Antibody Fv design against a bacterial DUF4404 family protein

The starting design is an antibody Fv that sits against a mostly helical surface of a bacterial DUF4404 family protein, with VH supplying most of the interface. All structures and binding effects described here come from computation, and none has been measured.

Target: MAGSITVDRLVQELEKLKTQMDAGELKHSEYDQRLSRVIAELRERGIDADRAAITAALDGLLQKGTIVPSVRQHLEKRLGLTS

Starting design: VH: QVQLVQSGAEVKKPGSSVKVSCKASGGTDDIYYISWVRQAPGQGLEWMGWISMVPGSTNYAQKFQGRVIITADESSNTAYMELNSLKSEDTAVYYCAKQNAWDPDDDDGEPLDYMGIWGQGTMVTVSS VL: DIVLTQTPLSLPVSLGDQASISCRSSQSLLDSDGNTYLHWYLQKPGQSPKLLIYKVSNRFSGVPDRFSGSGSGTDFTLKISRVEAEDLGVYFCSQGDVDRPQTFGAGTKLELK

Predicted complex (target, then binder):
Amino acid sequence: MAGSITVDRLVQELEKLKTQMDAGELKHSEYDQRLSRVIAELRERGIDADRAAITAALDGLLQKGTIVPSVRQHLEKRLGLTS
Amino acid sequence: QVQLVQSGAEVKKPGSSVKVSCKASGGTDDIYYISWVRQAPGQGLEWMGWISMVPGSTNYAQKFQGRVIITADESSNTAYMELNSLKSEDTAVYYCAKQNAWDPDDDDGEPLDYMGIWGQGTMVTVSS
Amino acid sequence: DIVLTQTPLSLPVSLGDQASISCRSSQSLLDSDGNTYLHWYLQKPGQSPKLLIYKVSNRFSGVPDRFSGSGSGTDFTLKISRVEAEDLGVYFCSQGDVDRPQTFGAGTKLELK
């Protein structure tokens, strides 16, 4: 049985996707498929962090341009942070 | 279970714009595409473009590049198609369709890439 | 853009007949990933199109087994083994995936003699 995902792993996976996309290594569908896998893992395993740590990580990713607002909004929805 | 509900019929003058909405409900997948396809009276189907609901990337058919703008509000599961500089030949039924590039219930998803669910269509009439 | 040519454009039948519809592409539809993204849709009068067959030969959920698809490369066929009244309408083939322009054939109208 797999344990919860760490915030650091989530950040690493999203940064990896951004790097590959910027390098021209992924088509739109490939980026979207891999993003979907990250989200599915979050749904299945949960994340091992409090709300403040998750929020700070998402803020950092958004500020760096690693993710766009729609991705941030979707991740917040899946992590239960929208209320 | 998944349903796509489009906004109502519109009558427009040449040179104006139209914006059609497409609200998705009943789905469980996180990432999907909304394609827009139109059909002039008595004619075939013509793909206009799509939007990925997340992250919001778009792709437009060359014929419509510069005239069509597809947007989305992921929080409400609604996509929008705006067609500018309308002409009489833009008179058509405009459909939205949900498209998945892979099977969303599979981690390594089999490539699919069909339009499985269609909206009811929105008639847009352009007349002087 | 890839052009899809359907023949015939009109197919008059009697109920119970076998029907066969052709879709030919201007270039091979075999993708580098080994898949062929060629799909068939039925549009009944006054309705939205509905998916019948995806990736050449796979029946979509709820589609009766009297529908079958076949073909490869540039030549594709949809067959209806025994036409029923509910099968009447316009059949479209389509090609493409989200990473490239998608196109439709002009349609084949299946209608009673």

Residues are numbered sequentially along each chain, without an antibody numbering scheme. Binder residues carry VH or VL, and all others belong to the target. CDR-H1 and CDR-H3 meet the target helix bearing Asp32, Gln33 and Ser36. CDR-H2 reaches His28, Asp32 and a second helix bearing Ser70, Val71 and His74, while CDR-L3 meets Lys27, His28 and Ser29. Each step mutates the template, meaning the best design so far, and is compared with it.

Step 1. VH Val54 to Thr makes predicted binding far weaker. In the template this CDR-H2 valine packs against Val71 and His74, while the variant cannot be placed reliably. Threonine has nearly the same shape but swaps a methyl for a hydroxyl, so the site probably needs a nonpolar group. The template keeps valine.

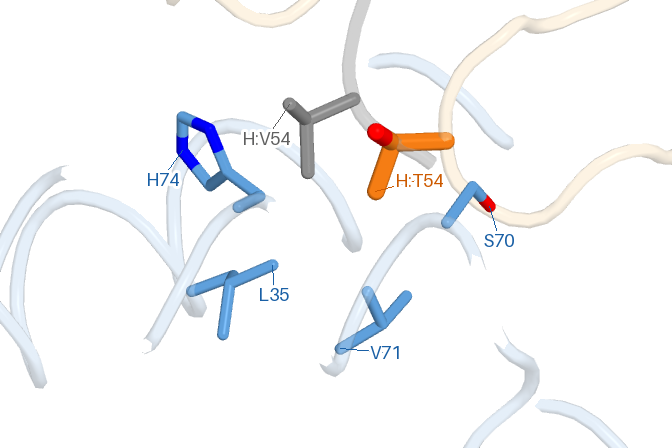
VH Val54 to Thr near target Leu35, Ser70, Val71 and His74, with the old side chain gray, the new one orange and target residues blue. These views use one predicted model apiece and draw its polar contacts as dashes; the description keeps to bonds found in a majority of the models.

Step 2. With VH Ser57 to Tyr and VL Asp99 to Ile, predicted binding is much weaker. VH Ser57 only grazes His28, but VL Asp99 rests on Lys27 and hydrogen bonds to Ser29 and the backbone of His28 and Ser29. An isoleucine side chain cannot hydrogen bond, which may explain the loss. However, the variant has no dependable pose and the two effects cannot be separated. Neither mutation is kept.

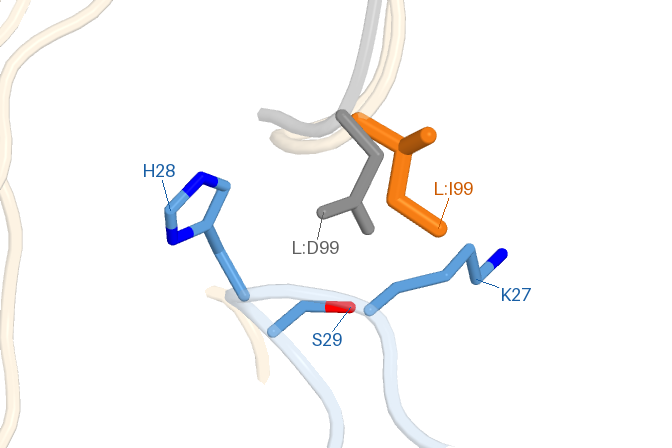
VL Asp99 to Ile beside target Lys27, His28 and Ser29, with the variant laid onto the template's pose.

Step 3. VH Asp30 to Gln together with VL Asp99 to Trp gives far weaker predicted binding. In CDR-H1, VH Asp30 forms salt bridges with Arg43 and Arg78, hydrogen bonds to His74 and packs on Ile39 and His74. Glutamine removes its charge, while tryptophan puts a bulky ring into the polar site held by VL Asp99. Either could be responsible, and the variant's position is too uncertain to tell. Both aspartates stay.

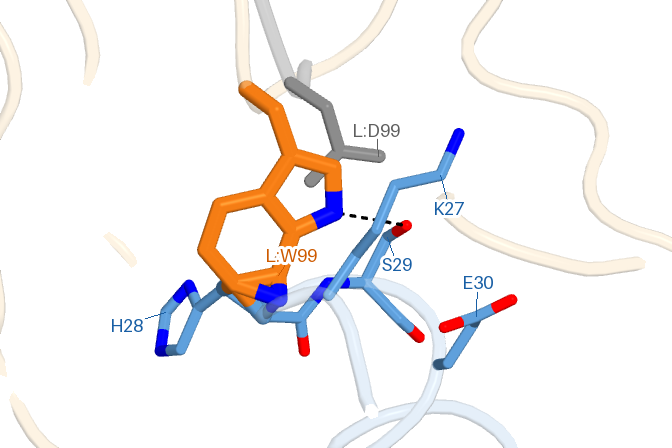
VL Asp99 to Trp with target Lys27, His28, Ser29 and Glu30.

Step 4. VL Val98 to His weakens predicted binding. This CDR-L3 valine lies against Ser29, and no trustworthy arrangement emerges with histidine. A larger, more polar ring may fit this spot less well than a branched aliphatic side chain. The template is unchanged.

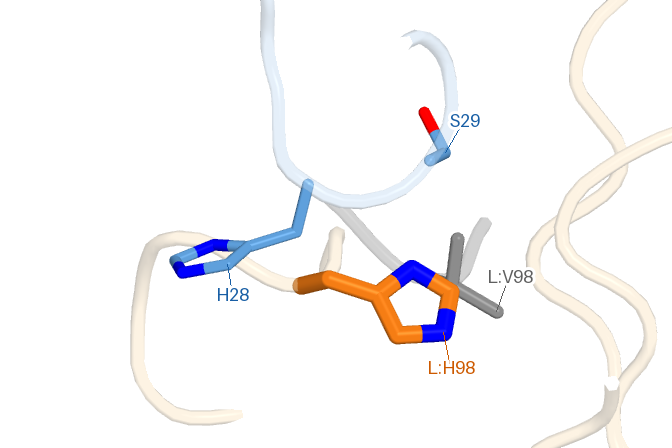
VL Val98 to His next to target His28 and Ser29.

Step 5. After VH Ser57 to Trp, predicted binding is stronger. Where serine only brushes His28, tryptophan packs against Met21, His28 and Tyr31. Its broad indole ring probably covers a hydrophobic and aromatic patch that serine leaves open. VL Asp99 also gains a hydrogen bond to His28. The improvement comes even though VH Asp30 loses its salt bridges and its packing on His74. This variant becomes the template.

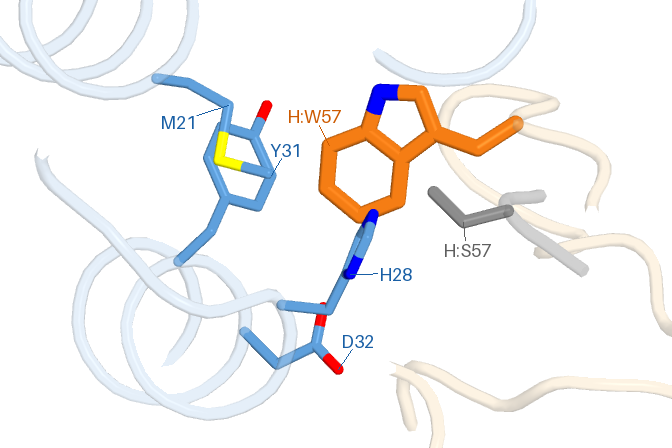
VH Ser57 to Trp among target Met21, His28, Tyr31 and Asp32.

Step 6. VH Pro111 to Gly leads to weaker predicted binding. Neither residue makes steady contact with the target from this CDR-H3 position. Elsewhere, VH Ala101 comes off Ser29, and VL Asp99 loses its hydrogen bonds to His28 while gaining a salt bridge with Lys27. The effect looks indirect: proline restricts the backbone, and glycine may loosen the loop. Proline is retained.

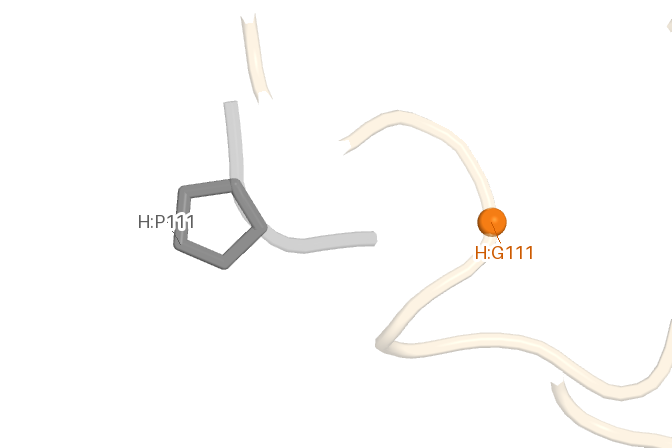
VH Pro111 to Gly, with the template laid onto the variant's pose and no target residue close enough to draw.

Step 7. Combining VH Asp30 to Leu with VH Trp102 to Ser makes predicted binding much weaker. By now VH Asp30 has only marginal contact with His74, whereas VH Trp102 in CDR-H3 packs on Gln33. The variant yields no reliable complex. Losing the aromatic surface is a plausible cause, but the change from an acid to leucine may also matter. Both mutations are dropped.

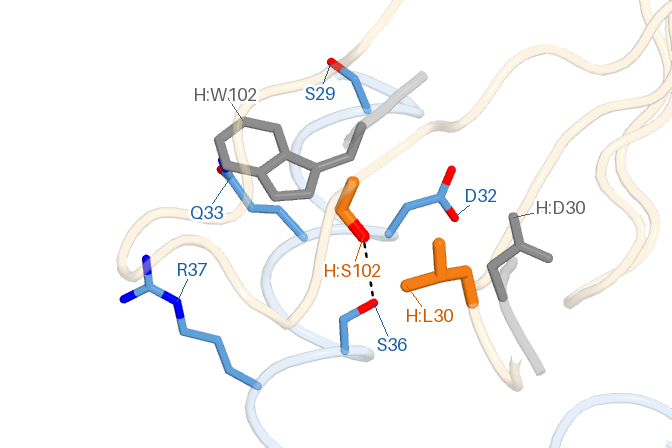
The VH Trp102 to Ser and VH Asp30 to Leu variant, with target Ser29, Asp32, Gln33, Ser36 and Arg37.

Step 8. VH Ile31 to Arg strengthens predicted binding. The CDR-H1 isoleucine packs on Asp32, Leu35 and His74. Arginine keeps the packing on Leu35 and His74, extends it to Ser36, and hydrogen bonds to Ser36 and the Asp32 backbone. It seems to suit this mixed surface because its long stem can pack while its tip donates hydrogen bonds. VH Asp30 regains its hold on His74, although VH Pro55 loses a backbone hydrogen bond to Ser70 and VL Asp99 loses some contact with His28. The arginine joins VH Trp57 in the template.

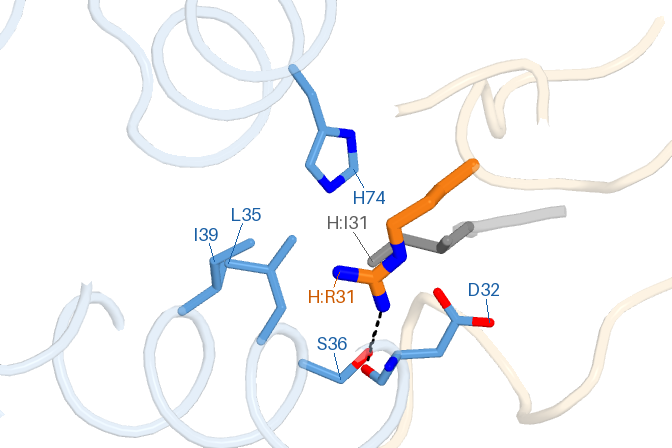
VH Ile31 to Arg with target Asp32, Leu35, Ser36, Ile39 and His74.

Step 9. When VH Trp57 to Tyr is paired with VH Pro104 to Glu, predicted binding is far weaker. Tyrosine offers a smaller ring to Met21, His28 and Tyr31. VH Pro104 makes a backbone hydrogen bond to Arg78, and replacing it could reshape CDR-H3. With the variant's placement unresolved, neither mutation can be singled out. The template stands.

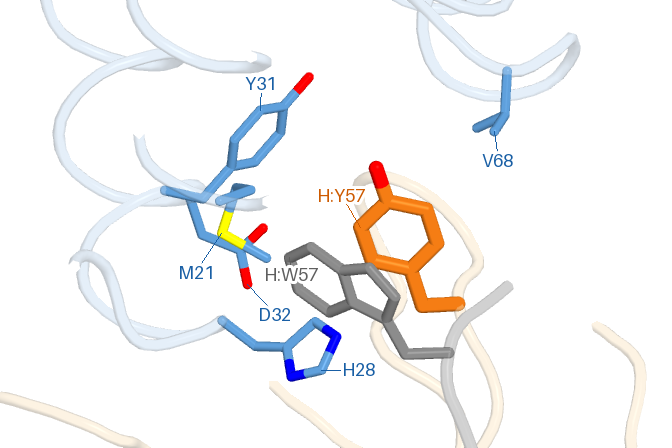
VH Trp57 to Tyr near target Met21, His28, Tyr31, Asp32 and Val68.

Step 10. VH Ala101 to Val leaves predicted binding about the same. Both residues pack on Ser29 from CDR-H3, so the added bulk appears to be tolerated without finding a new partner. Meanwhile, VH Thr28 loses a backbone hydrogen bond to Lys77 and VH Asp30 slips off His74, with little apparent cost. Alanine stays in the template.

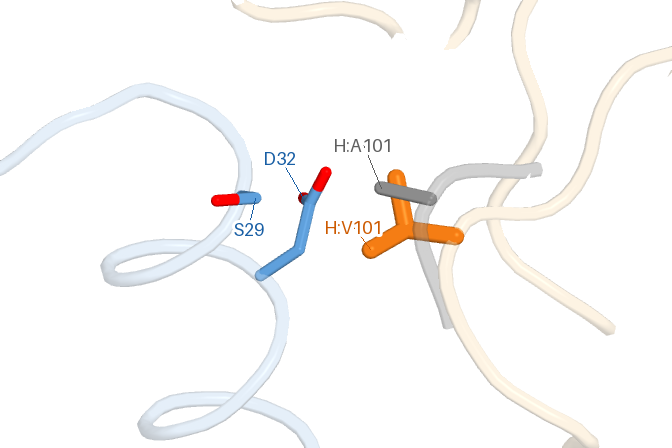
VH Ala101 to Val beside target Ser29 and Asp32.

Step 11. With VH Trp57 to Leu, predicted binding becomes much weaker. The tryptophan spans Met21, His28 and Tyr31, while the leucine variant has no credible pose. Because this mutation stands alone, it suggests that being hydrophobic is not enough here and that the size and flat face of the indole matter. Tryptophan is kept.

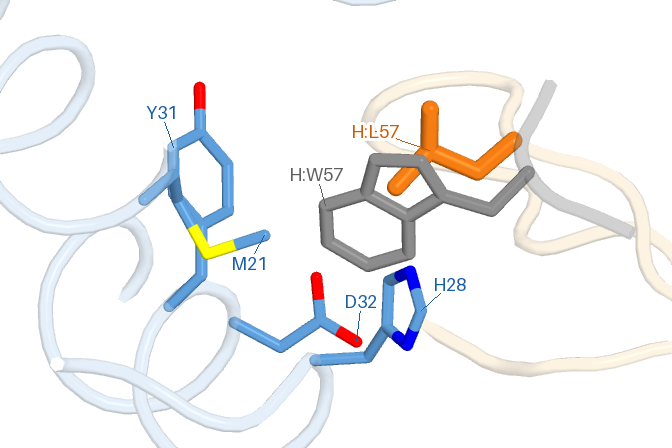
VH Trp57 to Leu with target Met21, His28, Tyr31 and Asp32.

Step 12. VL Val98 to Ile makes no appreciable difference to predicted binding. Isoleucine lies against Ser29 just as valine does. VH Ala101 picks up packing on Asp32, and VH Trp102 on Ser36, without a clear benefit. Taken with step 4, this suggests that the site accepts branched aliphatic residues more readily than histidine. The template retains valine.

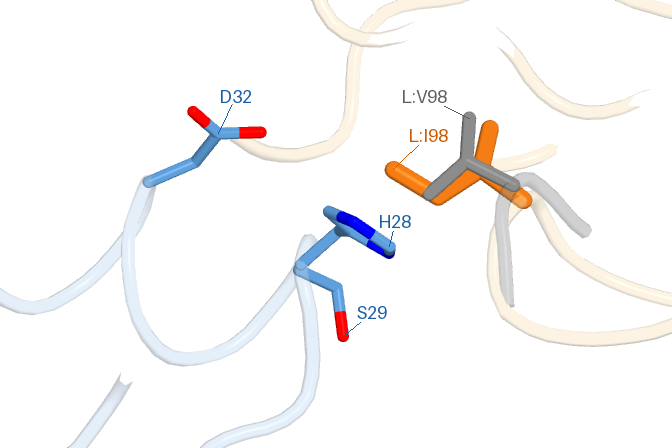
VL Val98 to Ile near target His28, Ser29 and Asp32.

Step 13. Following VH Gln99 to Glu, predicted binding is essentially unchanged. This CDR-H3 position has no lasting target contact before or after, so the new charge has no direct partner there. VL Asp99 recovers packing and a hydrogen bond with His28, while VH Thr28 loses its bond to Lys77. The mutation is not carried forward.

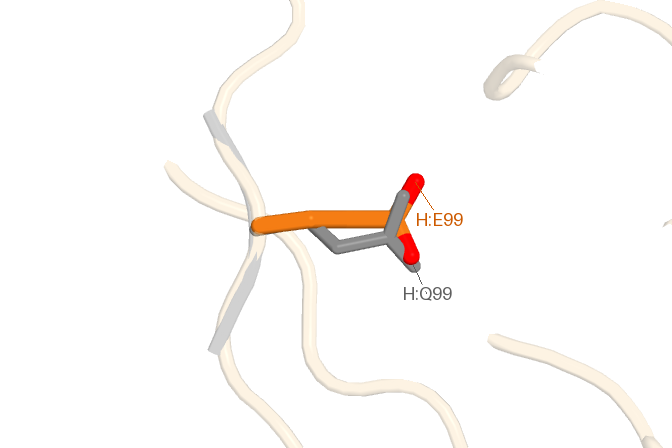
VH Gln99 to Glu, with no target residue near enough to be shown.

Step 14. VH Tyr33 to Gln plus VH Trp102 to Tyr leaves predicted binding far weaker. VH Tyr33 in CDR-H1 both packs on Asp32 and hydrogen bonds to it, whereas glutamine hardly reaches it. At VH position 102, tyrosine keeps tryptophan's contact with Gln33 but not with Ser29. VH Arg31 gains packing on Asp32, and VH Thr28 loses its bond to Lys77. The looser grip of VH position 33 on Asp32 is a likely contributor, though the pair leaves this unproven. Neither mutation enters the template.

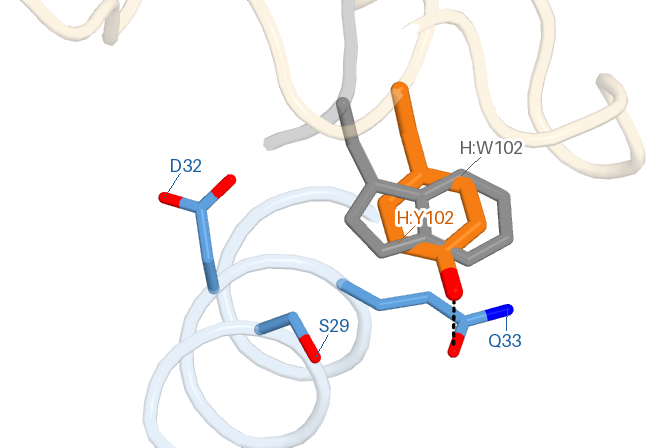
VH Trp102 to Tyr with target Ser29, Asp32 and Gln33.

Step 15. VH Ala101 to Ser with VH Trp102 to Phe gives stronger predicted binding. Serine keeps the packing on Ser29 and adds a hydrogen bond to Asp32, which the side chains of alanine and valine cannot make. Phenylalanine preserves contact with Ser29 and Gln33 and also packs on Asp32. VH Asp29 settles against Lys77, while the contacts of VH Thr28 with Lys77 and VH Asp30 with His74 disappear. A closer fit around Asp32 may explain the gain, but the credit belongs to the pair. Both mutations are kept.

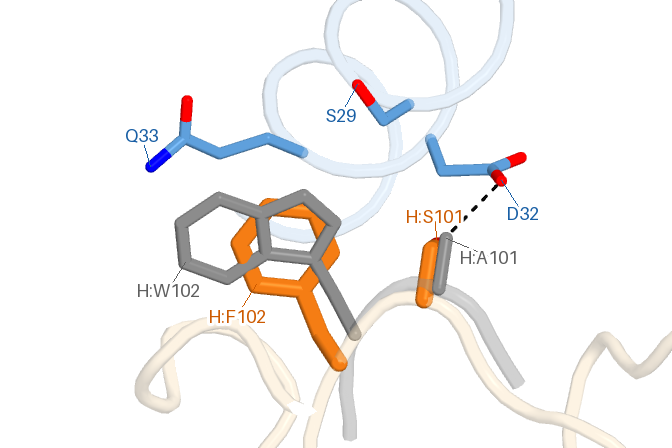
VH Ala101 to Ser and VH Trp102 to Phe beside target Ser29, Asp32 and Gln33.

The best design overall is the one from step 15, carrying VH Arg31, Trp57, Ser101 and Phe102 with VL unchanged. Its predicted binding is far stronger than that of the starting design, and its interface is modelled with confidence.

Final design: VH: QVQLVQSGAEVKKPGSSVKVSCKASGGTDDRYYISWVRQAPGQGLEWMGWISMVPGWTNYAQKFQGRVIITADESSNTAYMELNSLKSEDTAVYYCAKQNSFDPDDDDGEPLDYMGIWGQGTMVTVSS VL: DIVLTQTPLSLPVSLGDQASISCRSSQSLLDSDGNTYLHWYLQKPGQSPKLLIYKVSNRFSGVPDRFSGSGSGTDFTLKISRVEAEDLGVYFCSQGDVDRPQTFGAGTKLELK

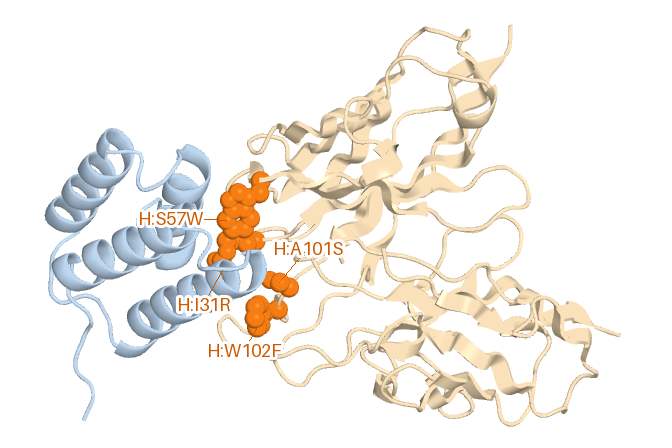
The final complex, with the target pale blue, the binder pale orange and side chains that differ from the start shown as orange spheres.

The predictions favor a binder that surrounds target Asp32 with hydrogen bond donors and close packing. In the final model VH Tyr33 and VH Ser101 hydrogen bond to it, and VH Phe102 packs across it and its neighbors Ser29 and Gln33. VH Arg31 forms a salt bridge with it while also reaching Leu35, Ser36 and His74.

On either side, they favor a large aromatic at VH position 57 for Met21, His28 and Tyr31, and a nonpolar valine at VH position 54 for Val71 and His74. Valine or isoleucine suits VL position 98 against Ser29. Aspartate at VL position 99 supplies hydrogen bonds to His28 and Ser29, although its replacements were tested only in pairs.

The predictions argue against threonine at VH position 54, leucine at VH position 57, histidine at VL position 98 and glycine in place of VH Pro111, even though that proline has no steady contact with the target.